Scientist: The binder covers a patch of strands, loops and helix on peptide deformylase from Blochmanniella floridana.

The target is: MSILQMLYYPDQRLRKIARSVSIISHDTKKIISDMFETMYFQQGIGLAATQVDIHQKIIVIDLNNNIQKRLVFINPCIIKKIGTITHIIEGCLSIPKIRASVPRSQNIIVQSLDENGNNFEMEATDLLSVCIQHEIDHLLGKLFIDYLSPFKIQRIHKKINKWSTVYKNHIKLSH

The starting minibinder is: DLRDLFVEVLGMMTKVKDGIYYVIFYLRTKDGRTKRRRKKFSDYDEFAAYAEKGEEAAINQDFDFILDSAGDDDDDDDQ

Predicted structure:
Amino acid sequence: MSILQMLYYPDQRLRKIARSVSIISHDTKKIISDMFETMYFQQGIGLAATQVDIHQKIIVIDLNNNIQKRLVFINPCIIKKIGTITHIIEGCLSIPKIRASVPRSQNIIVQSLDENGNNFEMEATDLLSVCIQHEIDHLLGKLFIDYLSPFKIQRIHKKINKWSTVYKNHIKLSH
Amino acid sequence: DLRDLFVEVLGMMTKVKDGIYYVIFYLRTKDGRTKRRRKKFSDYDEFAAYAEKGEEAAINQDFDFILDSAGDDDDDDDQ
Repeated sequence: MSILQMLYYPDQRLRKIARSVSIISHDTKKIISDMFETMYFQQGIGLAATQVDIHQKIIVIDLNNNIQKRLVFINPCIIKKIGTITHIIEGCLSIPKIRASVPRSQNIIVQSLDENGNNFEMEATDLLSVCIQHEIDHLLGKLFIDYLSPFKIQRIHKKINKWSTVYKNHIKLSH
Repeated sequence: DLRDLFVEVLGMMTKVKDGIYYVIFYLRTKDGRTKRRRKKFSDYDEFAAYAEKGEEAAINQDFDFILDSAGDDDDDDDQ
């Protein structure tokens, strides 16, 4: 198991559209394992393969750090959005230190393959619903900041530029 | 101290059910579990005012506000 390299906004590889997984191979299972390890290392609750420069429709989720209840979605598709649209405060491992309000469906029905290639359908609610919608967006090259006003986007870019400059200067001086 | 149990505010959502308004926070514990804290309202204006403060608290990771004002289903601090 290995830690995969994260992509960070504004890296354009985050905008690539993932392809469907046609065969669940040993390599696919290795990708899933590495994605969980990467997600745990980054202290996240969800990760899409796009975020680690793997352009396949693979998502991993673990809301409770519980290996028996963690979820794998391969080729997921939201077939129904149920209930009201609510605004949710979200963050993303690929956009550090940024949180914002995003419109999401409270309940969804999702169809997917599991890690063994078995079809399943589930209703996801509340936090799990938000997490699945967030991660599926990644597979389509969409980020949660895409829902924000131009004014909020400008403020985010200023923060990221400041953070990048401080980080680069810190690295140069630490030698 | 409840603040020692939590390391991150994962998010906040609002919900309406049977004329009751809810503000719900999702918090991550040190051992990686997700817990929720909520506050309910019968009055929309009180709900809306709290929700604005709650959004700011979630963005700023303000555990003091969240833990002092929101609780679970049985020991709700809705004053």

What is the evidence?

Colleague: Structures and binding effects are all computed, never measured. Each trial mutates the reference, the best binder so far.

Scientist: Binder Met13 packs against target Ile88 and Asp126, and Ile59 against target Ile89; Thr14 and Arg33 only graze the target. Are p.Met13Leu, p.Thr14Phe, p.Arg33Tyr and p.Ile59Thr tolerated together?

Colleague: No, predicted affinity falls. No reliable pose emerges, so the cause is unclear.

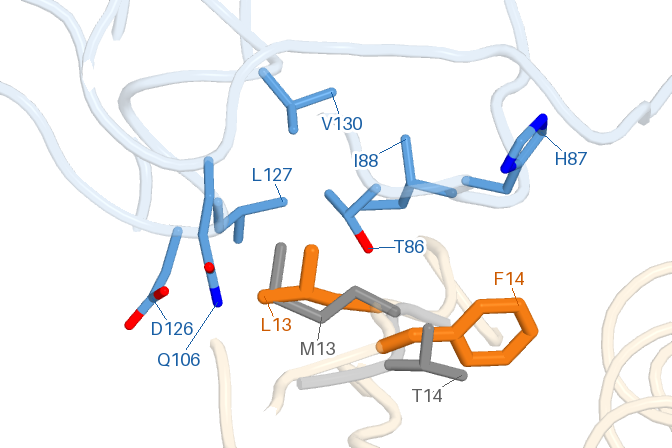
Mutations p.Met13Leu and p.Thr14Phe near target Ile88 and Asp126, with old side chains gray, new ones orange and target residues blue. Only one of the repeated predictions is pictured each time, with dashes for its possible hydrogen bonds; the text goes by what most predictions agree on, which may be fewer bonds.

Scientist: In the binder's first strand, Glu8 forms a salt bridge with target Arg99, and Gly11 brushes target Ile89. Would p.Glu8Tyr with p.Gly11Leu bind differently?

Colleague: Yes, more strongly in the prediction, making this the reference. Tyr8 hydrogen-bonds to target Gln43's backbone, and binder Arg28 to target Leu63's. Leu11 nestles against target Ile88, Glu90, Leu127 and Val130, plausibly filling a largely hydrophobic hollow that glycine leaves empty.

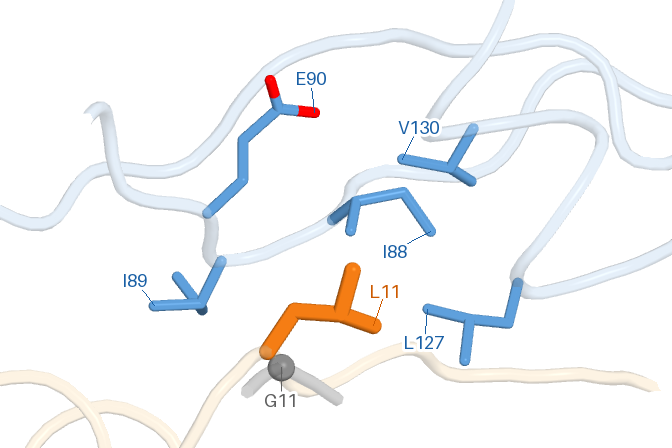
Mutation p.Gly11Leu amid target Ile88, Glu90, Leu127 and Val130.

Scientist: Binder Leu10 touches target Ile45, Leu127 and Arg99; helical Ala58 meets target Ile89. With p.Leu10Phe and p.Ala58Val, which way would binding move?

Colleague: Sharply downward, most likely, with no dependable pose. Both add bulk, so crowding is possible.

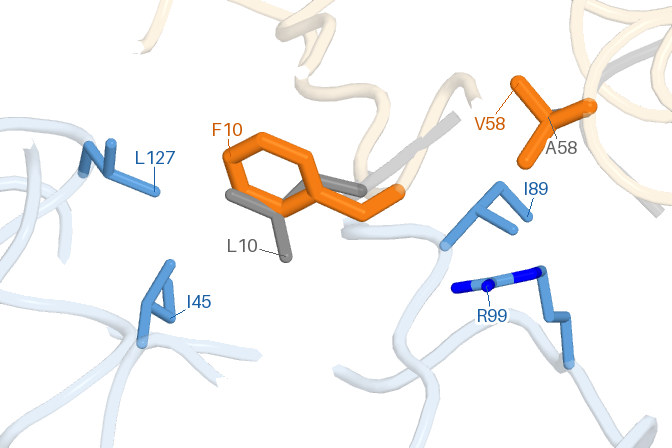
Mutations p.Leu10Phe and p.Ala58Val near target Ile45 and Ile89.

Scientist: Binder Met13 rests on target Ile88 and Asp126, Tyr26 on target Leu127, and Gly32 pairs backbones with target Asn65. Does affinity survive p.Met13His, p.Tyr26Leu and p.Gly32Thr?

Colleague: No, the predicted loss is large, and placement is uncertain. Packing could suffer, or the backbone could need glycine's flexibility.

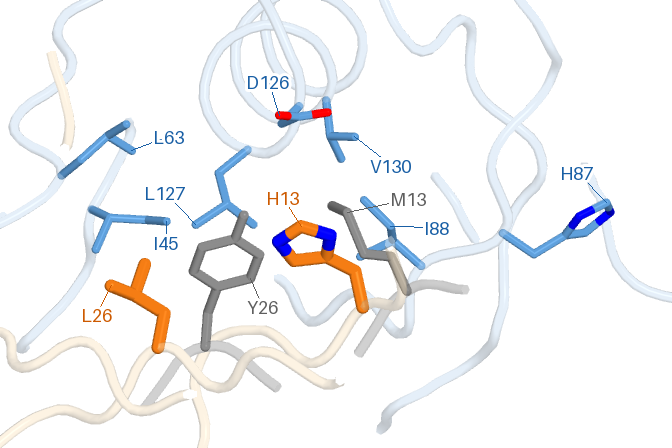
Mutations p.Met13His and p.Tyr26Leu near target Ile88 and Leu127.

Scientist: Binder Lys15 skims target Gln106 and Asp126, while Glu55 and Ile59 flank target Ile89. Would p.Lys15Ala, p.Glu55Lys and p.Ile59Met change binding?

Colleague: Yes, it is predicted to weaken. Lys55 and Met59 still meet target Ile89, and Met59 adds target Arg99 and Ala100. Ala15 no longer reaches target Asp126, so lost charge attraction may contribute.

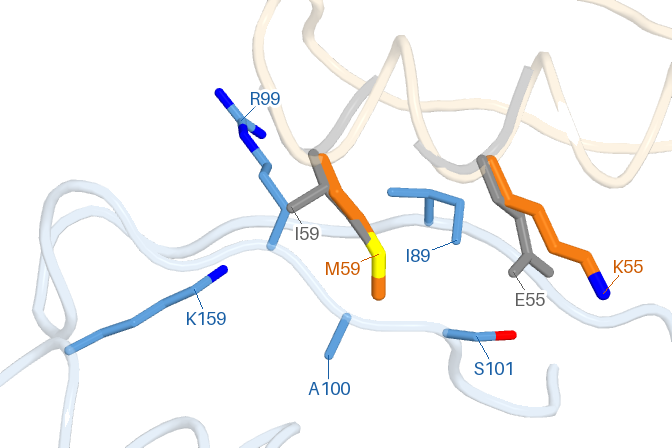
Mutations p.Ile59Met and p.Glu55Lys near target Ile89 and Arg99.

Scientist: Binder Leu10 and Arg28 contact target Ile45. Arg28 also bonds to the target backbone at Gly44 and Leu63, Thr34 bonds to target Leu63 and Asn64, and Lys15 is peripheral. Where would p.Leu10Ala, p.Lys15Gly, p.Arg28His and p.Thr34Glu take binding?

Colleague: Far downward, the prediction says, without a settled pose. Shorter side chains at 10 and 28 might leave target Ile45 uncovered.

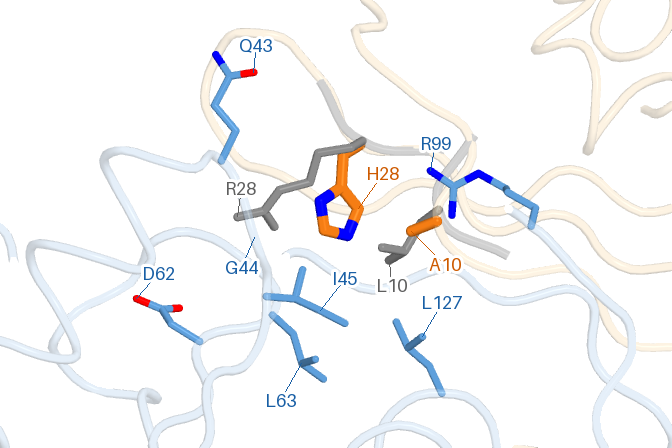
Mutations p.Leu10Ala and p.Arg28His, overlaid on the reference pose, near target Ile45 and Leu63.

Scientist: Binder Thr14 grazes target Thr86 and Gln106, Arg33 grazes target Leu63 and Asn64, and Asp73 has no steady partner. Are p.Thr14Pro, p.Arg33Lys and p.Asp73Ser tolerated?

Colleague: Yes, predicted affinity even improves, and this becomes the reference. Lys33 hydrogen-bonds to target Asn64's backbone, and binder Lys15 packs against target Gln106, although Leu10 loses its backbone bond to target Arg99. Pro14 makes only light contact but may stiffen the chain. No mutation can be credited alone.

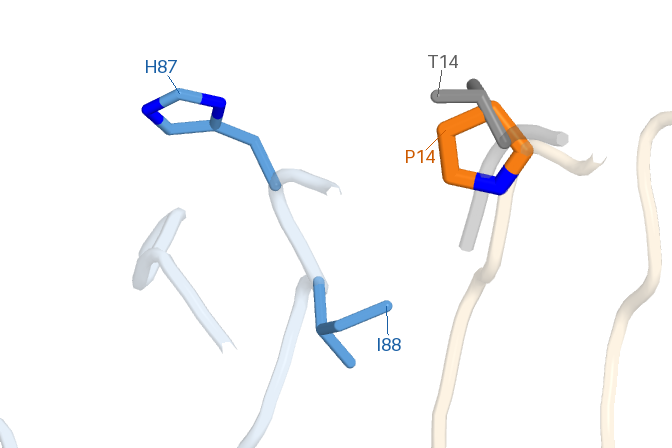
Mutation p.Thr14Pro beside target His87 and Ile88.

Scientist: Binder Tyr8 bonds to target Gln43's backbone, and Glu55 leans on target Ile89. Would p.Tyr8His with p.Glu55Asn make a difference?

Colleague: Yes, modelled binding is weaker. Asn55 keeps its contact, but His8 loses the hydrogen bond, perhaps because it is too short.

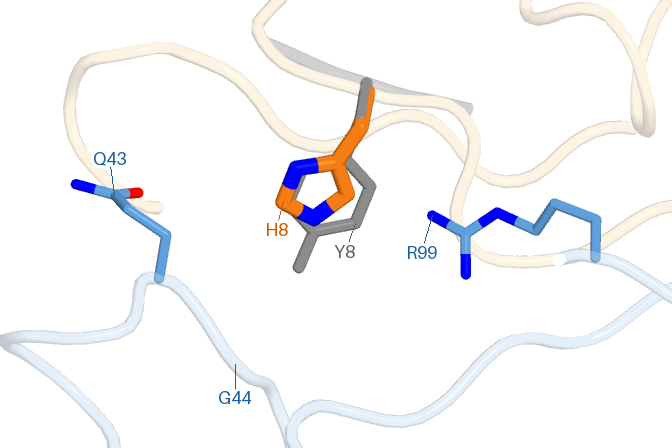
Mutation p.Tyr8His near target Gln43 and Arg99.

Scientist: Binder Met13 sits against target Ile88 and Asp126, Gly32 against target Asn65, and Ala58 against target Ile89. Suppose the reference acquires p.Met13Tyr, p.Gly32Ser and p.Ala58Asp?

Colleague: Expected binding drops steeply, and no convincing complex forms. A charge beside hydrophobic target Ile89 could be costly, as could a rigid ring replacing flexible methionine.

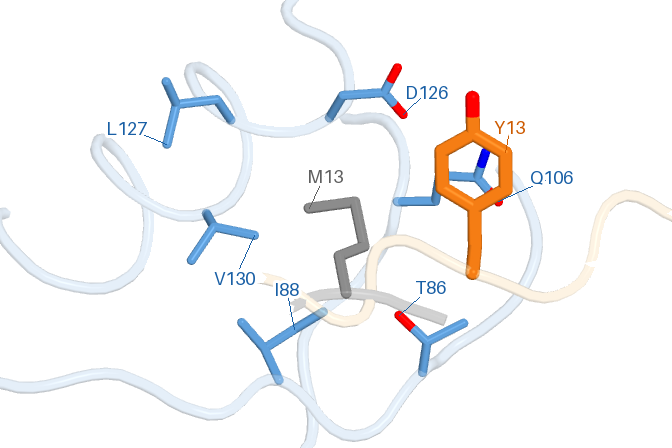
Mutation p.Met13Tyr, overlaid on the reference pose, near target Ile88 and Asp126.

Scientist: Binder Val9's backbone bonds to target Arg99, while Met12 pairs backbones with target Ile89 and packs against it. Can the binder tolerate p.Val9Gln and p.Met12Gly?

Colleague: No, computed affinity falls greatly, leaving the pose unresolved. Backbone bonds likely depend on a well-formed strand, which valine favors and glycine loosens.

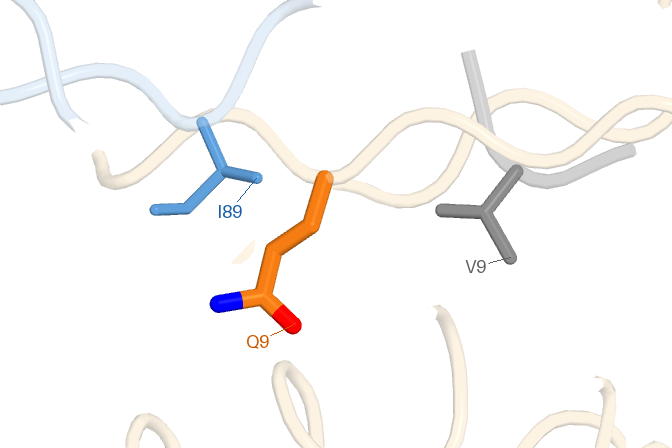
Mutation p.Val9Gln, overlaid on the reference pose, near target Ile89.

Scientist: Binder Val9 and Lys33 bond to target Arg99 and Asn64 respectively; Tyr26 and Glu55 cover target Leu127 and Ile89. Would p.Val9Ala, p.Tyr26Val, p.Lys33Asn and p.Glu55Asp alter binding?

Colleague: Yes, it is predicted to be much weaker, with no trustworthy placement. Every side chain shrinks, possibly thinning the packing.

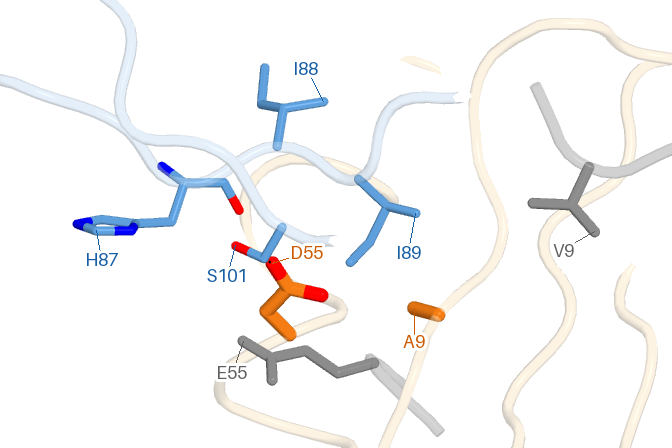
Mutations p.Glu55Asp and p.Val9Ala near target Ile88 and Ile89.

Scientist: Binder Leu10 touches target Ile45, and Asp31's backbone bonds to target Asn65; Arg38 and Asp74 lack steady partners. Which way would p.Leu10Ile, p.Asp31Glu, p.Arg38Ser and p.Asp74Thr move binding?

Colleague: Upward, most likely, and this is now the reference. Ile10 and Glu31 keep those contacts, Ile10 restores the backbone bond to target Arg99, and binder Tyr8 packs against target Gln43. Isoleucine's preference for strands may help, though it isn't tested alone. The gain comes despite binder Asp75 and Asp78 approaching the like-charged target Asp126.

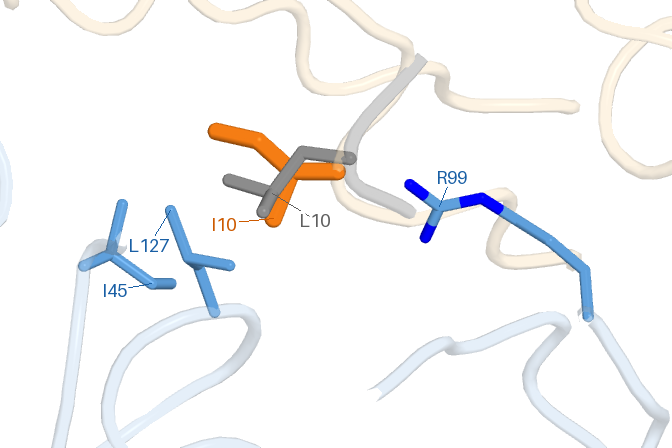
Mutation p.Leu10Ile beside target Ile45, Arg99 and Leu127.

Scientist: Binder Tyr8 engages target Gln43, Val16 has no steady contact, and Asp75 lies near target Asp126. Is affinity kept with p.Tyr8Glu, p.Val16Glu and p.Asp75Pro?

Colleague: No, it falls in the prediction, although Pro75 removes a like charge and Glu8 regains the salt bridge to target Arg99. Binder Arg28 loses target Ile45 and Leu63, and Gly32 loses target Asn65, which may outweigh those gains.

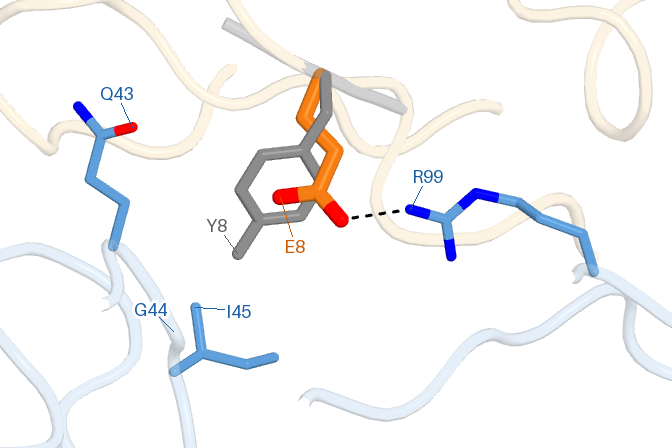
Mutation p.Tyr8Glu near target Gln43, Ile45 and Arg99.

Scientist: Would p.Tyr8Glu, again replacing the partner of target Gln43, change binding alongside p.Asp68Asn, which has no steady target contact?

Colleague: Yes, predicted binding weakens. The same salt bridge forms and the same contacts vanish. Since both trials share p.Tyr8Glu, tyrosine probably helps seat the wider interface.

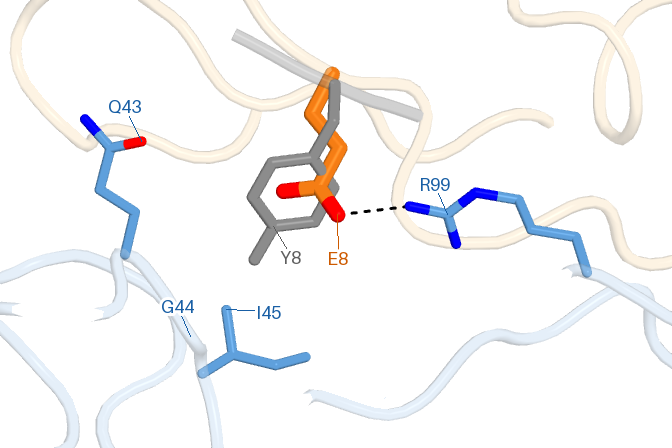
Mutation p.Tyr8Glu with target Gln43, Gly44 and Arg99.

Scientist: Binder Leu11 lies among target Ile88, Glu90, Leu127 and Val130, with Glu55 on target Ile89. Where would p.Leu11Tyr and p.Glu55Asp send binding?

Colleague: Steeply downward, most likely, and the pose is undetermined. Tyrosine may overfill the hollow, though Asp55 also appears in another large predicted loss.

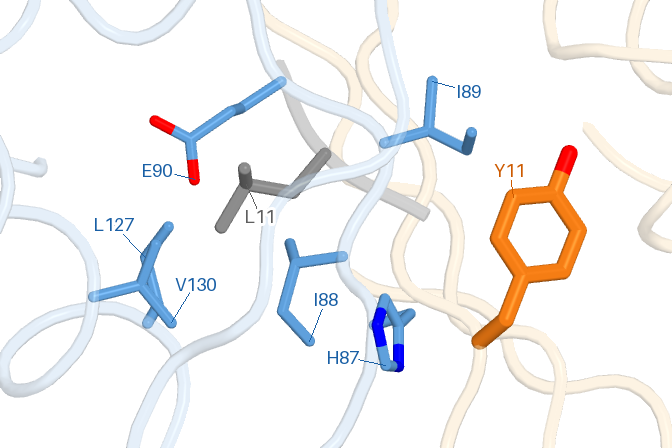
Mutation p.Leu11Tyr, overlaid on the reference pose, amid target Ile88, Leu127 and Val130.

Scientist: Which design comes out best?

Colleague: The one carrying p.Glu8Tyr, p.Leu10Ile, p.Gly11Leu, p.Thr14Pro, p.Asp31Glu, p.Arg33Lys, p.Arg38Ser, p.Asp73Ser and p.Asp74Thr. It is predicted to bind far better than the start, with a confidently modelled interface.

Its sequence is: DLRDLFVYVILMMPKVKDGIYYVIFYLRTKEGKTKRRSKKFSDYDEFAAYAEKGEEAAINQDFDFILDSAGDSTDDDDQ

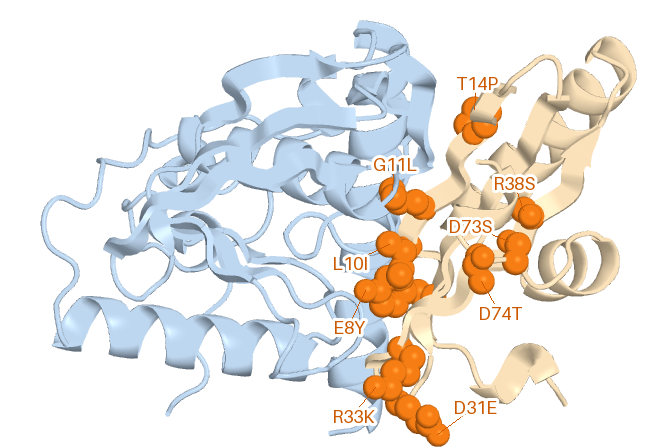
The final complex, with the target pale blue, the binder pale orange and side chains that differ from the start as orange spheres.

Scientist: So what does this target want?

Colleague: The predictions favor a binder strand making backbone bonds to target Ile89 and Arg99. It carries tyrosine at 8 for target Gln43, isoleucine at 10 for target Ile45, leucine at 11 for the hydrophobic hollow, and methionines at 12 and 13 for target Ile89 and Ile88. Binder Tyr26 covers target Leu127, while Arg28, Gly32, Lys33 and Thr34 hydrogen-bond along the target loop from Leu63 to Asn65.

They disfavor trading Tyr8 for a salt bridge. More tentatively, since mutations always come in groups, they argue against aromatic rings at binder positions 10, 11 and 13, shrinking Val9, Met12 or Tyr26, and replacing Gly32 or Ala58.